# Fitting a nanobody to a cyanophage baseplate plug domain protein

This site poses a problem of mixed chemistry. Its strands present hydrophobic side chains, which a binder can cover, while the adjoining loops carry charges and polar groups, which need partners or access to water. The target is the cyanophage baseplate Pam3 plug gp18 domain-containing protein from Asaia, possibly just one domain of it.

Target sequence: MTGIIPLTATPYQTLNIVLDGQNIRLDVQQRRTGVYLNVWLNDVQVVAGALALTDTYIVRAAYLGLPGDFAFIDLQGSDDPDYSGFGTRWFLFYSGA

Starting nanobody: QVQLQESGGGLVQAGGSLRLSCAASGSISSFIFLDWDRQAPGKQRELVATILRSGEGLYADSVKGRFTISRDNAKNTVYLQMNSLKPEDTAVYYCNARNFRDGRLRPDYWGQGTQVTVSS

This is the structural model for those sequences.
């Protein structure tokens, strides 16, 4: 499965999504130093506070049992994401294994 | 190695349309992102549109609603339909493909570019 996970332009949001048949809860948090992801797989937290860098897989740990990985893409350059540009400039990409 | 070749550029009056093609020498079905960039004289290269392997297209704000990106995997070709062209769209347009390598999204292949000139 490959696609864009729709985000709103807010400093904090939680999404409950099904990715490759797995129940995923995703927190997307703006902090002073950047955007961070928390990920739960079937109600078990498997990622805590992973820094989101543009054009870079965020989790990078297949052994955590996640069916794929996440990355932000920047349509206007190569800058790391900021919440104010979700849905217009920075897009959260998901790709399954 | 997959090679990309752009075509379809030219001179067009403002308000007109052009369709760019990007022909690949091999299969494009595995590339995660297929892009059209452009570069005007004295300006930085900018992303115009990208199409995901899923077929979902994303667009720069300056072209949204006027340009449409598409792909034909059977023909190994990416298209950019450009409608309602403006003089500000004047640029060399480039096709490129991107995949992840070592967890990072990187360009794999680049075209040589096709000139689009929009006269007022």
């Amino acid at each position: 499965m490959t696609g864009i996970i729709p985000l709103t332009a807010t400093p904090y949001q939680t999404l409950n999504i099904v990715l490759d048949g797995q129940n995923i809860r995703l927190d997307v948090q703006q902090r002073r130093t950047g955007v961070y992801l928390n990920v739960w797989l079937n109600d078990v937290q498997v990622v805590a506070g992973a820094l989101a860098l543009t054009d870079t897989y965020i989790v990078r740990a297949a052994y955590l049992g996640l069916p794929g990985d996440f990355a932000f893409i920047d349509l206007q350059g190569s800058d790391d994401p900021d919440y104010s540009g979700f849905g217009t400039r920075w897009f959260l990409f998901y790709s399954g294994a | 190695q997959v090679q990309l070749q752009e075509s379809g550029g030219g001179l067009v009056q403002a308000g007109g349309s052009l369709r760019l093609s990007c022909a690949a020498s091999g299969s494009i079905s595995s590339f995660i992102f297929l892009d059209w960039d452009r570069q005007a004289p004295g300006k930085q290269r900018e992303l115009v549109a990208t199409i995901l392997r899923s077929g979902e297209g994303l667009y720069a704000d300056s072209v949204k609603g006027r340009f449409t990106i598409s792909r034909d995997n059977a023909k190994n070709t990416v298209y950019l339909q450009m409608n309602s062209l403006k003089p500000e769209d004047t640029a060399v347009y480039y096709c490129n493909a991107r995949n992840f390598r070592d967890g990072r999204l990187r360009p794999d292949y680049w075209g040589q570019g096709t000139q689009v000139t929009v006269s007022s």

Numbering is sequential along each chain, without an antibody scheme. All structures and effects on binding come from a predictive model, and none from laboratory measurement.

The target's strands contribute Ile4, Ala71, Ile73, Phe91 and Phe93, and its loops Asp55, Tyr57, Arg60 and Leu75. Each mutant is built from and compared with the incumbent, the best design so far. Substitutions are always in the nanobody, and target residues are marked as such.

## Tyrosine in place of Arg53, asparagine in place of Leu105

The modelled interface deteriorates sharply, and the starting design stays. Tyr53 in CDR2 keeps arginine's hydrogen bond to target Thr2 and adds packing there. In CDR3, however, Asn105 loses both the packing and the backbone hydrogen bond that leucine makes with target Asp55. That loss is the likelier cause.

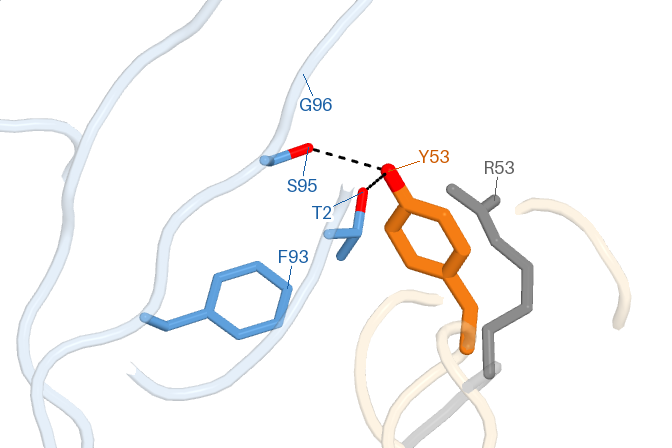
Tyrosine in place of Arg53 near target Thr2 and Phe93, with the old side chain gray, the new one orange and target residues blue. Dashes in these pictures mark polar contacts in a single prediction; the text goes by what most predictions agree on, which may be fewer bonds.

## Lysine in place of Gly103, methionine in place of Leu105

This pair is predicted to be deleterious and is dropped. Both CDR3 positions keep their backbone hydrogen bonds, Met105 still packs on target Asp55, and Lys103 adds packing on target Tyr57 and Arg60. The contacts show no loss, although a positive charge beside that arginine, or methionine's flexibility, could carry a cost.

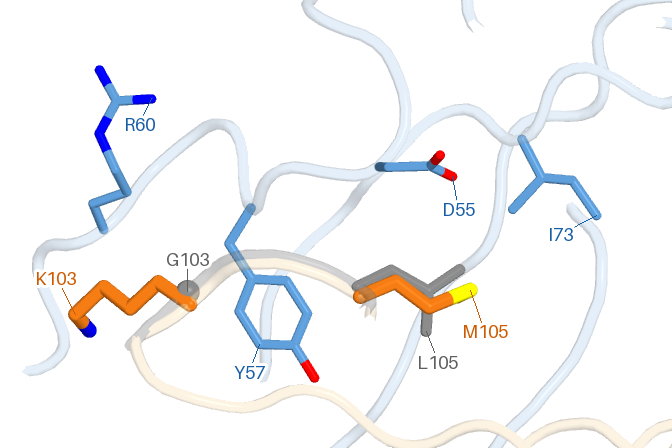
Lys103 and Met105 with target Asp55, Tyr57 and Arg60.

## Lysine in place of Glu56, isoleucine in place of Phe100

The prediction is strongly deleterious, so the incumbent stands. Originally, Glu56 in CDR2 lies against target Ile4, and the Phe100 ring in CDR3 against target Tyr57, Ala71 and Phe93. The mutant cannot be placed reliably. Either the charge reversal or the loss of a flat ring between aromatic neighbours could be responsible.

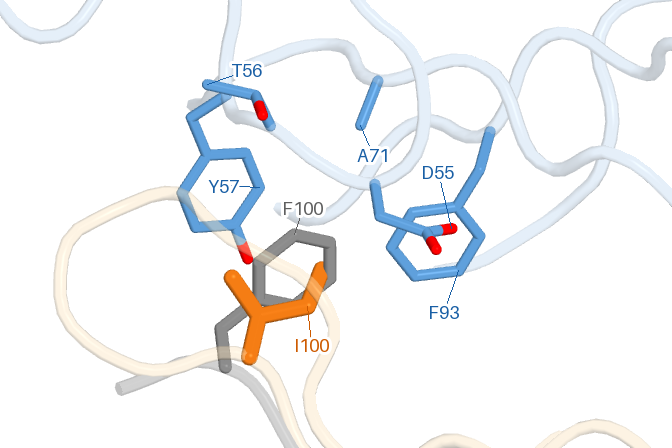
Ile100 laid onto the incumbent's pose, near target Tyr57, Ala71 and Phe93.

## Tryptophan in place of Phe100, valine in place of Leu105

A large deterioration of the modelled interface rules this mutant out, and its binding geometry is uncertain. Tryptophan is aromatic but may be too large for phenylalanine's space. Valine, shorter than leucine and branched close to the backbone, may also fit poorly against target Asp55.

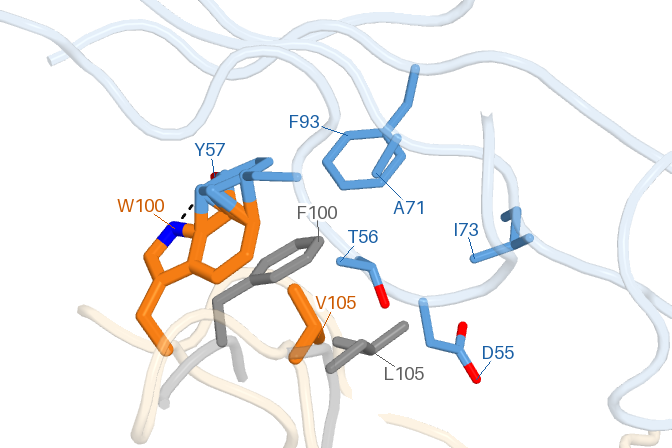
Trp100 and Val105 with target Asp55, Tyr57, Ala71 and Phe93.

## Histidine in place of Leu58, leucine in place of Gly103

These substitutions are predicted to be highly deleterious and are discarded. Leu58 in CDR2 normally covers target Ile4, Leu75 and Phe91, a hydrophobic patch with little to offer a polar imidazole. With no dependable model of the complex, we cannot tell whether Leu103 preserves glycine's backbone bond to target Tyr57.

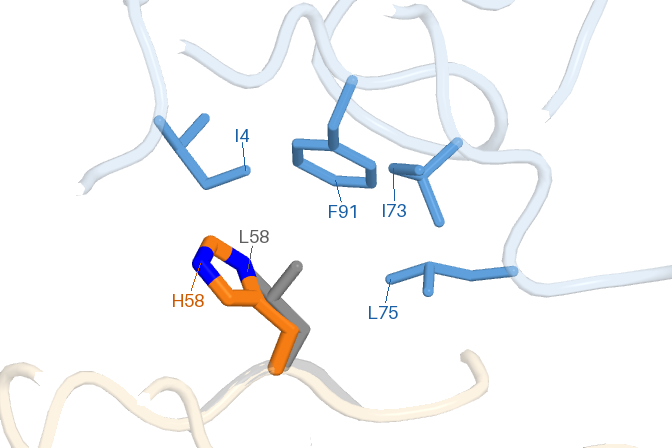
His58 with target Ile4, Leu75 and Phe91.

## Phenylalanine in place of Tyr59, tyrosine in place of Gly103

The modelled interface improves, and this mutant becomes the incumbent. Tyr103 retains the backbone hydrogen bond to target Tyr57 and adds packing on that residue and target Arg60. An uncharged aromatic ring suits both a tyrosine and a guanidinium group. Position 59 in CDR2 only grazes target Leu75 before and after, so Tyr103 is the more plausible contributor, though it is not tested alone.

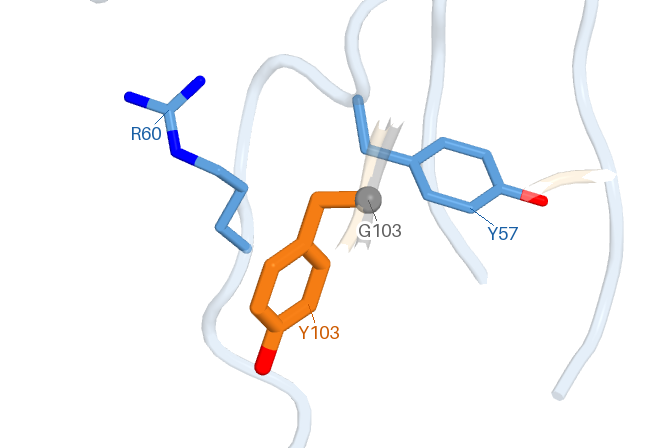
Tyr103 with target Tyr57 and Arg60.

## Aspartate in place of Phe33, glutamine in place of Leu105

Predicted binding deteriorates severely, and neither substitution is kept. Phe33 in CDR1 rests on target Ile73 and Phe93, where a carboxylate would probably shed water without finding a partner. Glutamine also replaces the nonpolar side chain lying against target Asp55. No convincing arrangement of the chains emerges.

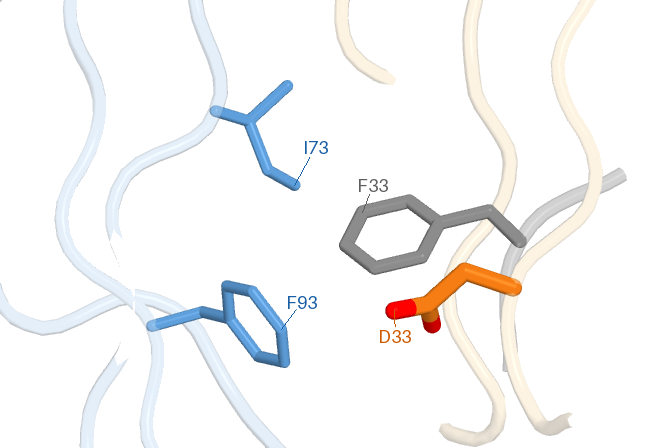
Asp33 with target Ile73 and Phe93.

## Lysine in place of Arg104, tyrosine in place of Leu105

The model finds this pair strongly deleterious, leaving the incumbent in place. Arg104 in CDR3 only brushes target Asp55 and Thr56, and lysine preserves its charge. Suspicion therefore falls on the bulky ring replacing Leu105, but the mutant's placement is too uncertain to confirm a clash.

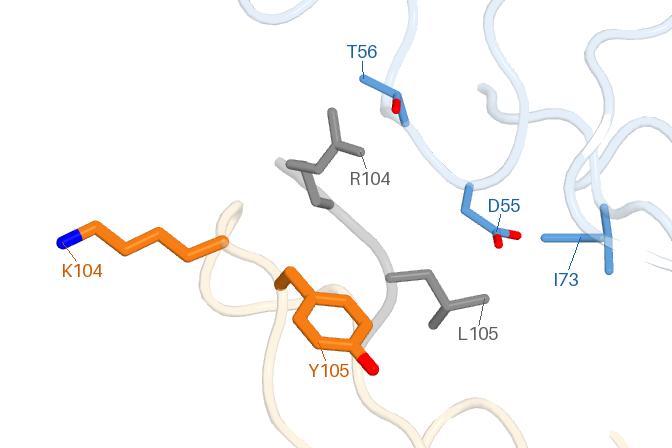
Lys104 and Tyr105 laid onto the incumbent's pose, near target Asp55 and Thr56.

## Tryptophan in place of Phe59, tyrosine in place of Phe100

Here the modelled interface deteriorates greatly, and the pair is set aside. Trp59 remains marginal to target Leu75. Tyr100 keeps target Tyr57 and Phe93 but trades Ala71 for the target's Asp55 and Thr56. Elsewhere, binder Leu52 loses target Phe93, despite new contacts from binder Arg53 and Leu58. The added hydroxyl may disturb a close fit.

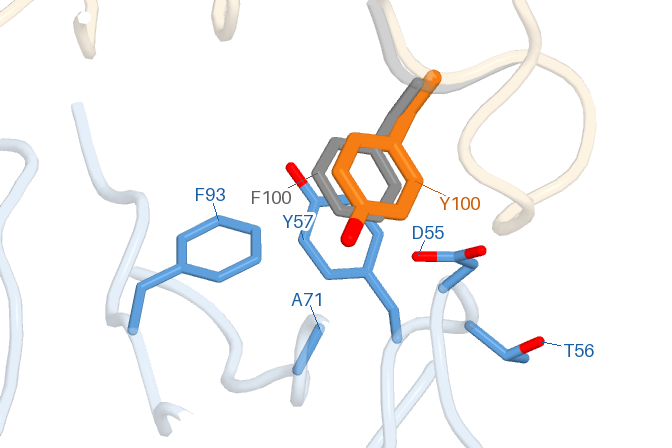
Tyr100 with target Asp55, Thr56, Tyr57, Ala71 and Phe93.

## Isoleucine in place of Leu52, tyrosine in place of Phe100

The predicted effect is markedly deleterious, so the incumbent holds. This time Tyr100 keeps all of phenylalanine's partners and adds target Thr56. Ile52 in CDR2 touches target Gly3 and Ile4 but, unlike leucine, misses target Phe93. Binder Arg53 gains a hydrogen bond to target Thr2, while binder Glu56 loses one to the backbone of target Ile4. Both Tyr100 mutants thus separate position 52 from target Phe93, suggesting that this contact matters.

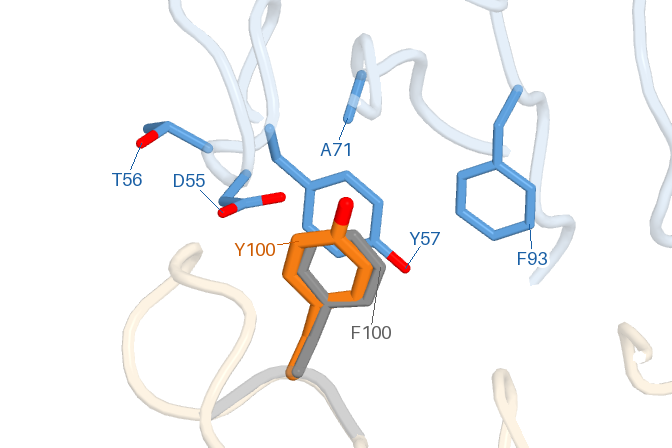
Tyr100 with target Thr56, Tyr57, Ala71 and Phe93.

## Isoleucine in place of Thr50, serine in place of Leu58

This mutant is rejected because its modelled interface deteriorates drastically, with no well-defined orientation. Thr50 in CDR2 has only glancing contact with target Leu75. Leu58 covers much more, and small, polar serine would probably leave the patch around target Ile4 and Phe91 unfilled.

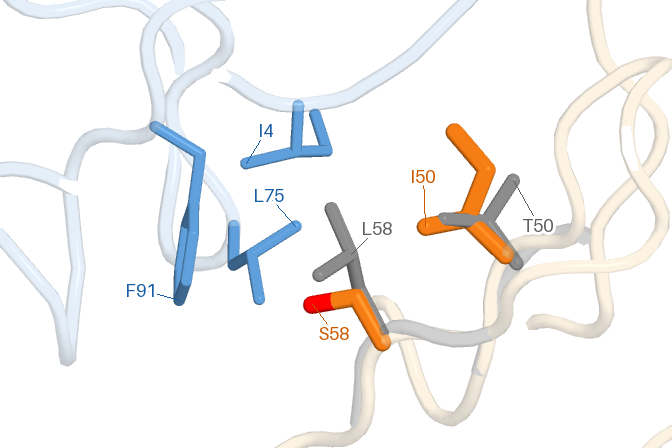
Ile50 and Ser58 laid onto the incumbent's pose, near target Ile4, Leu75 and Phe91.

## Asparagine in place of both Ile32 and Ser54

Together these are predicted to be beneficial, and both carry forward. In CDR2, Ser54 scarcely reaches target Thr2, whereas Asn54 packs against it and hydrogen-bonds to its backbone, a natural role for an amide. In CDR1, Asn32 gives up isoleucine's packing on target Phe93 and only skims it and target Ser95. The new bond may outweigh that loss.

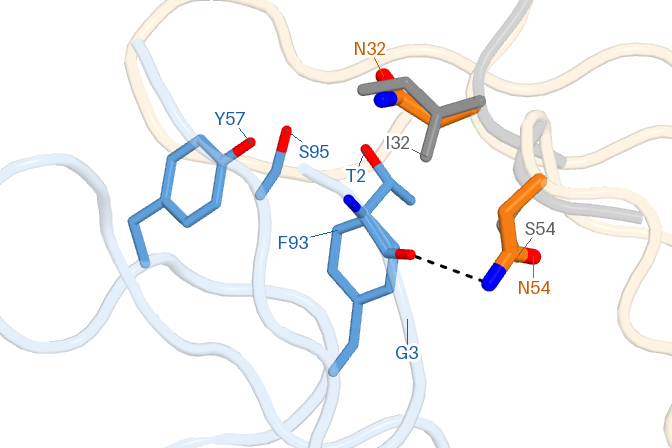
Asn32 and Asn54 with target Thr2, Phe93 and Ser95.

## Arginine in place of Phe33, tyrosine in place of Phe59

The modelled interface deteriorates steeply, and the incumbent survives. Position 59 stays peripheral. Arg33 keeps target Ile73 and forms a salt bridge with target Asp55, but loses target Phe93. The nanobody shifts, gaining hydrogen bonds through Asn32 and Arg53 while losing those from Glu56 and Tyr103 to the target backbone. A salt bridge apparently cannot repay the disturbed fit.

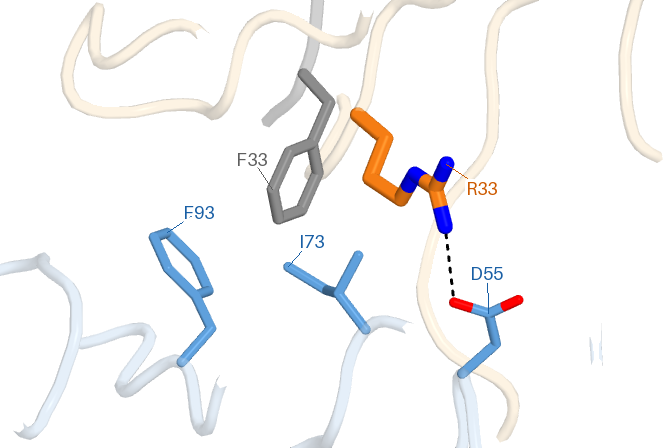
Arg33 with target Asp55, Ile73 and Phe93.

## Glycine in place of Leu52, glutamate in place of Leu58

Strongly deleterious in the prediction, this pair goes no further and yields no trustworthy complex. Glycine removes the side chain spanning target Gly3, Ile4 and Phe93, while glutamate brings charge to the patch around target Leu75 and Phe91. Either could undermine the hydrophobic core of the interface.

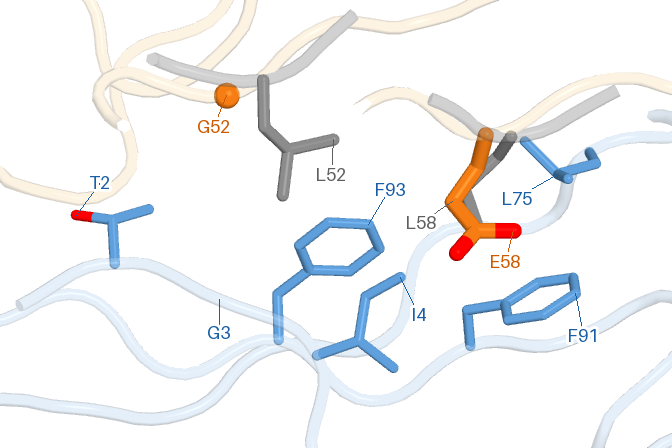
Gly52 and Glu58 with target Ile4, Leu75, Phe91 and Phe93.

## Histidine in place of Phe33, lysine in place of Tyr103

The modelled interface deteriorates heavily, so both are abandoned. Histidine offers a smaller, more polar ring to target Ile73 and Phe93, and lysine replaces the aromatic packing beside target Arg60 with a like charge. Both are plausible penalties, but the model cannot position this mutant with confidence.

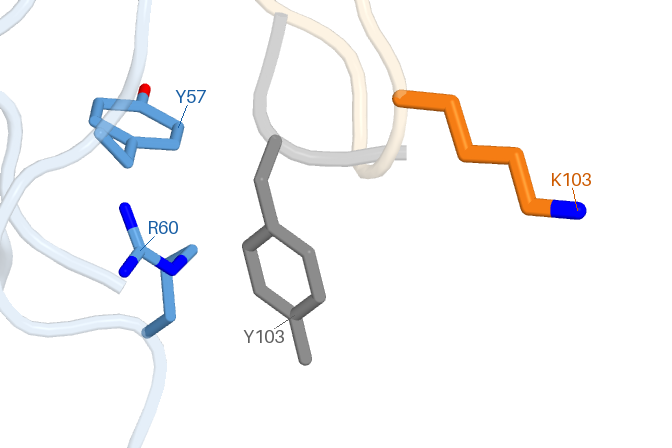
Lys103 laid onto the incumbent's pose, near target Tyr57 and Arg60.

## Alanine in place of Asn99, leucine in place of Asp108

An improvement in the modelled interface makes this mutant the incumbent. Neither CDR3 position touches the target consistently, before or after, so contacts do not explain the gain. An effect on the loop's shape is conceivable.

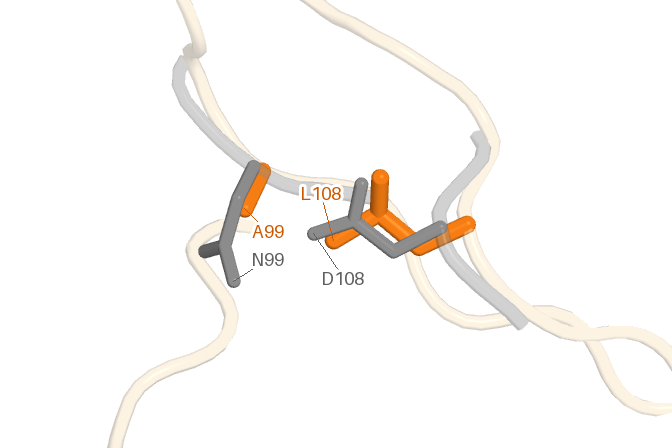
Ala99 and Leu108, with no target residue close enough to be drawn.

## Glutamine in place of Leu52, tyrosine in place of Leu105

The pair is predicted to be severely deleterious and is not adopted. Glutamine puts an amide where leucine meets target Ile4 and Phe93, and tyrosine adds bulk beside target Asp55. The chains find no reliable fit, leaving the individual effects unresolved.

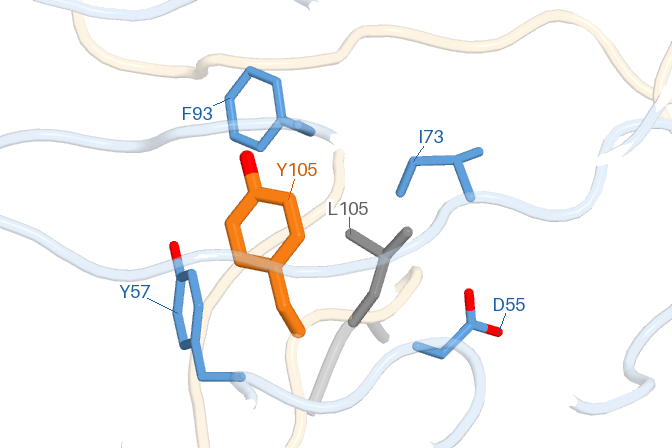
Tyr105 with target Asp55, Tyr57, Ile73 and Phe93.

## What this target wants from a binder

The best design carries Asn32, Asn54, Phe59, Ala99, Tyr103 and Leu108. Its modelled interface is confidently placed and much improved over the start.

Final nanobody: QVQLQESGGGLVQAGGSLRLSCAASGSISSFNFLDWDRQAPGKQRELVATILRNGEGLFADSVKGRFTISRDNAKNTVYLQMNSLKPEDTAVYYCNARAFRDYRLRPLYWGQGTQVTVSS

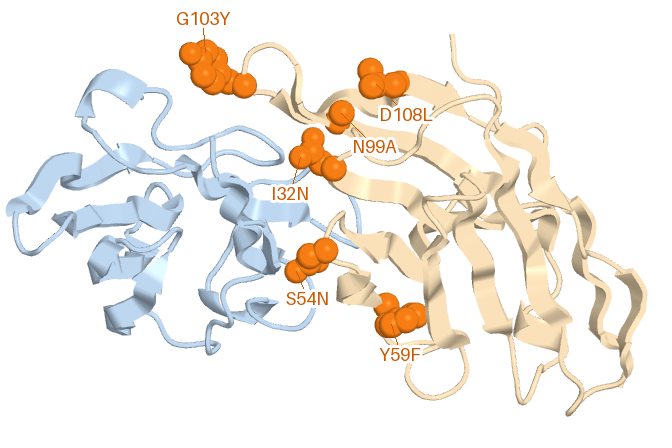
The final complex, with the target pale blue, the nanobody pale orange and side chains that differ from the start as orange spheres.

The predictions favor a closely fitted hydrophobic core. Binder Phe33 covers target Ile73 and Phe93, and binder Phe100 lies against target Tyr57, Ala71 and Phe93. Binder Leu52 and Leu58 flank target Ile4, while framework Leu47 joins Leu58 on target Leu75.

Around that core, they favor hydrogen bonds to the target backbone: binder Asn54 to target Thr2, Glu56 to target Ile4, Tyr103 to target Tyr57 and Leu105 to target Asp55. The last two bond through their own backbones, with an aromatic side chain preferred at 103 and leucine at 105.

Because every substitution comes paired with another, individual preferences remain inferences. With that caution, the predictions argue against polar or charged side chains at binder positions 33, 52 and 58, lysine beside target Arg60, and even modest changes of shape at Leu52, Phe100 or Leu105.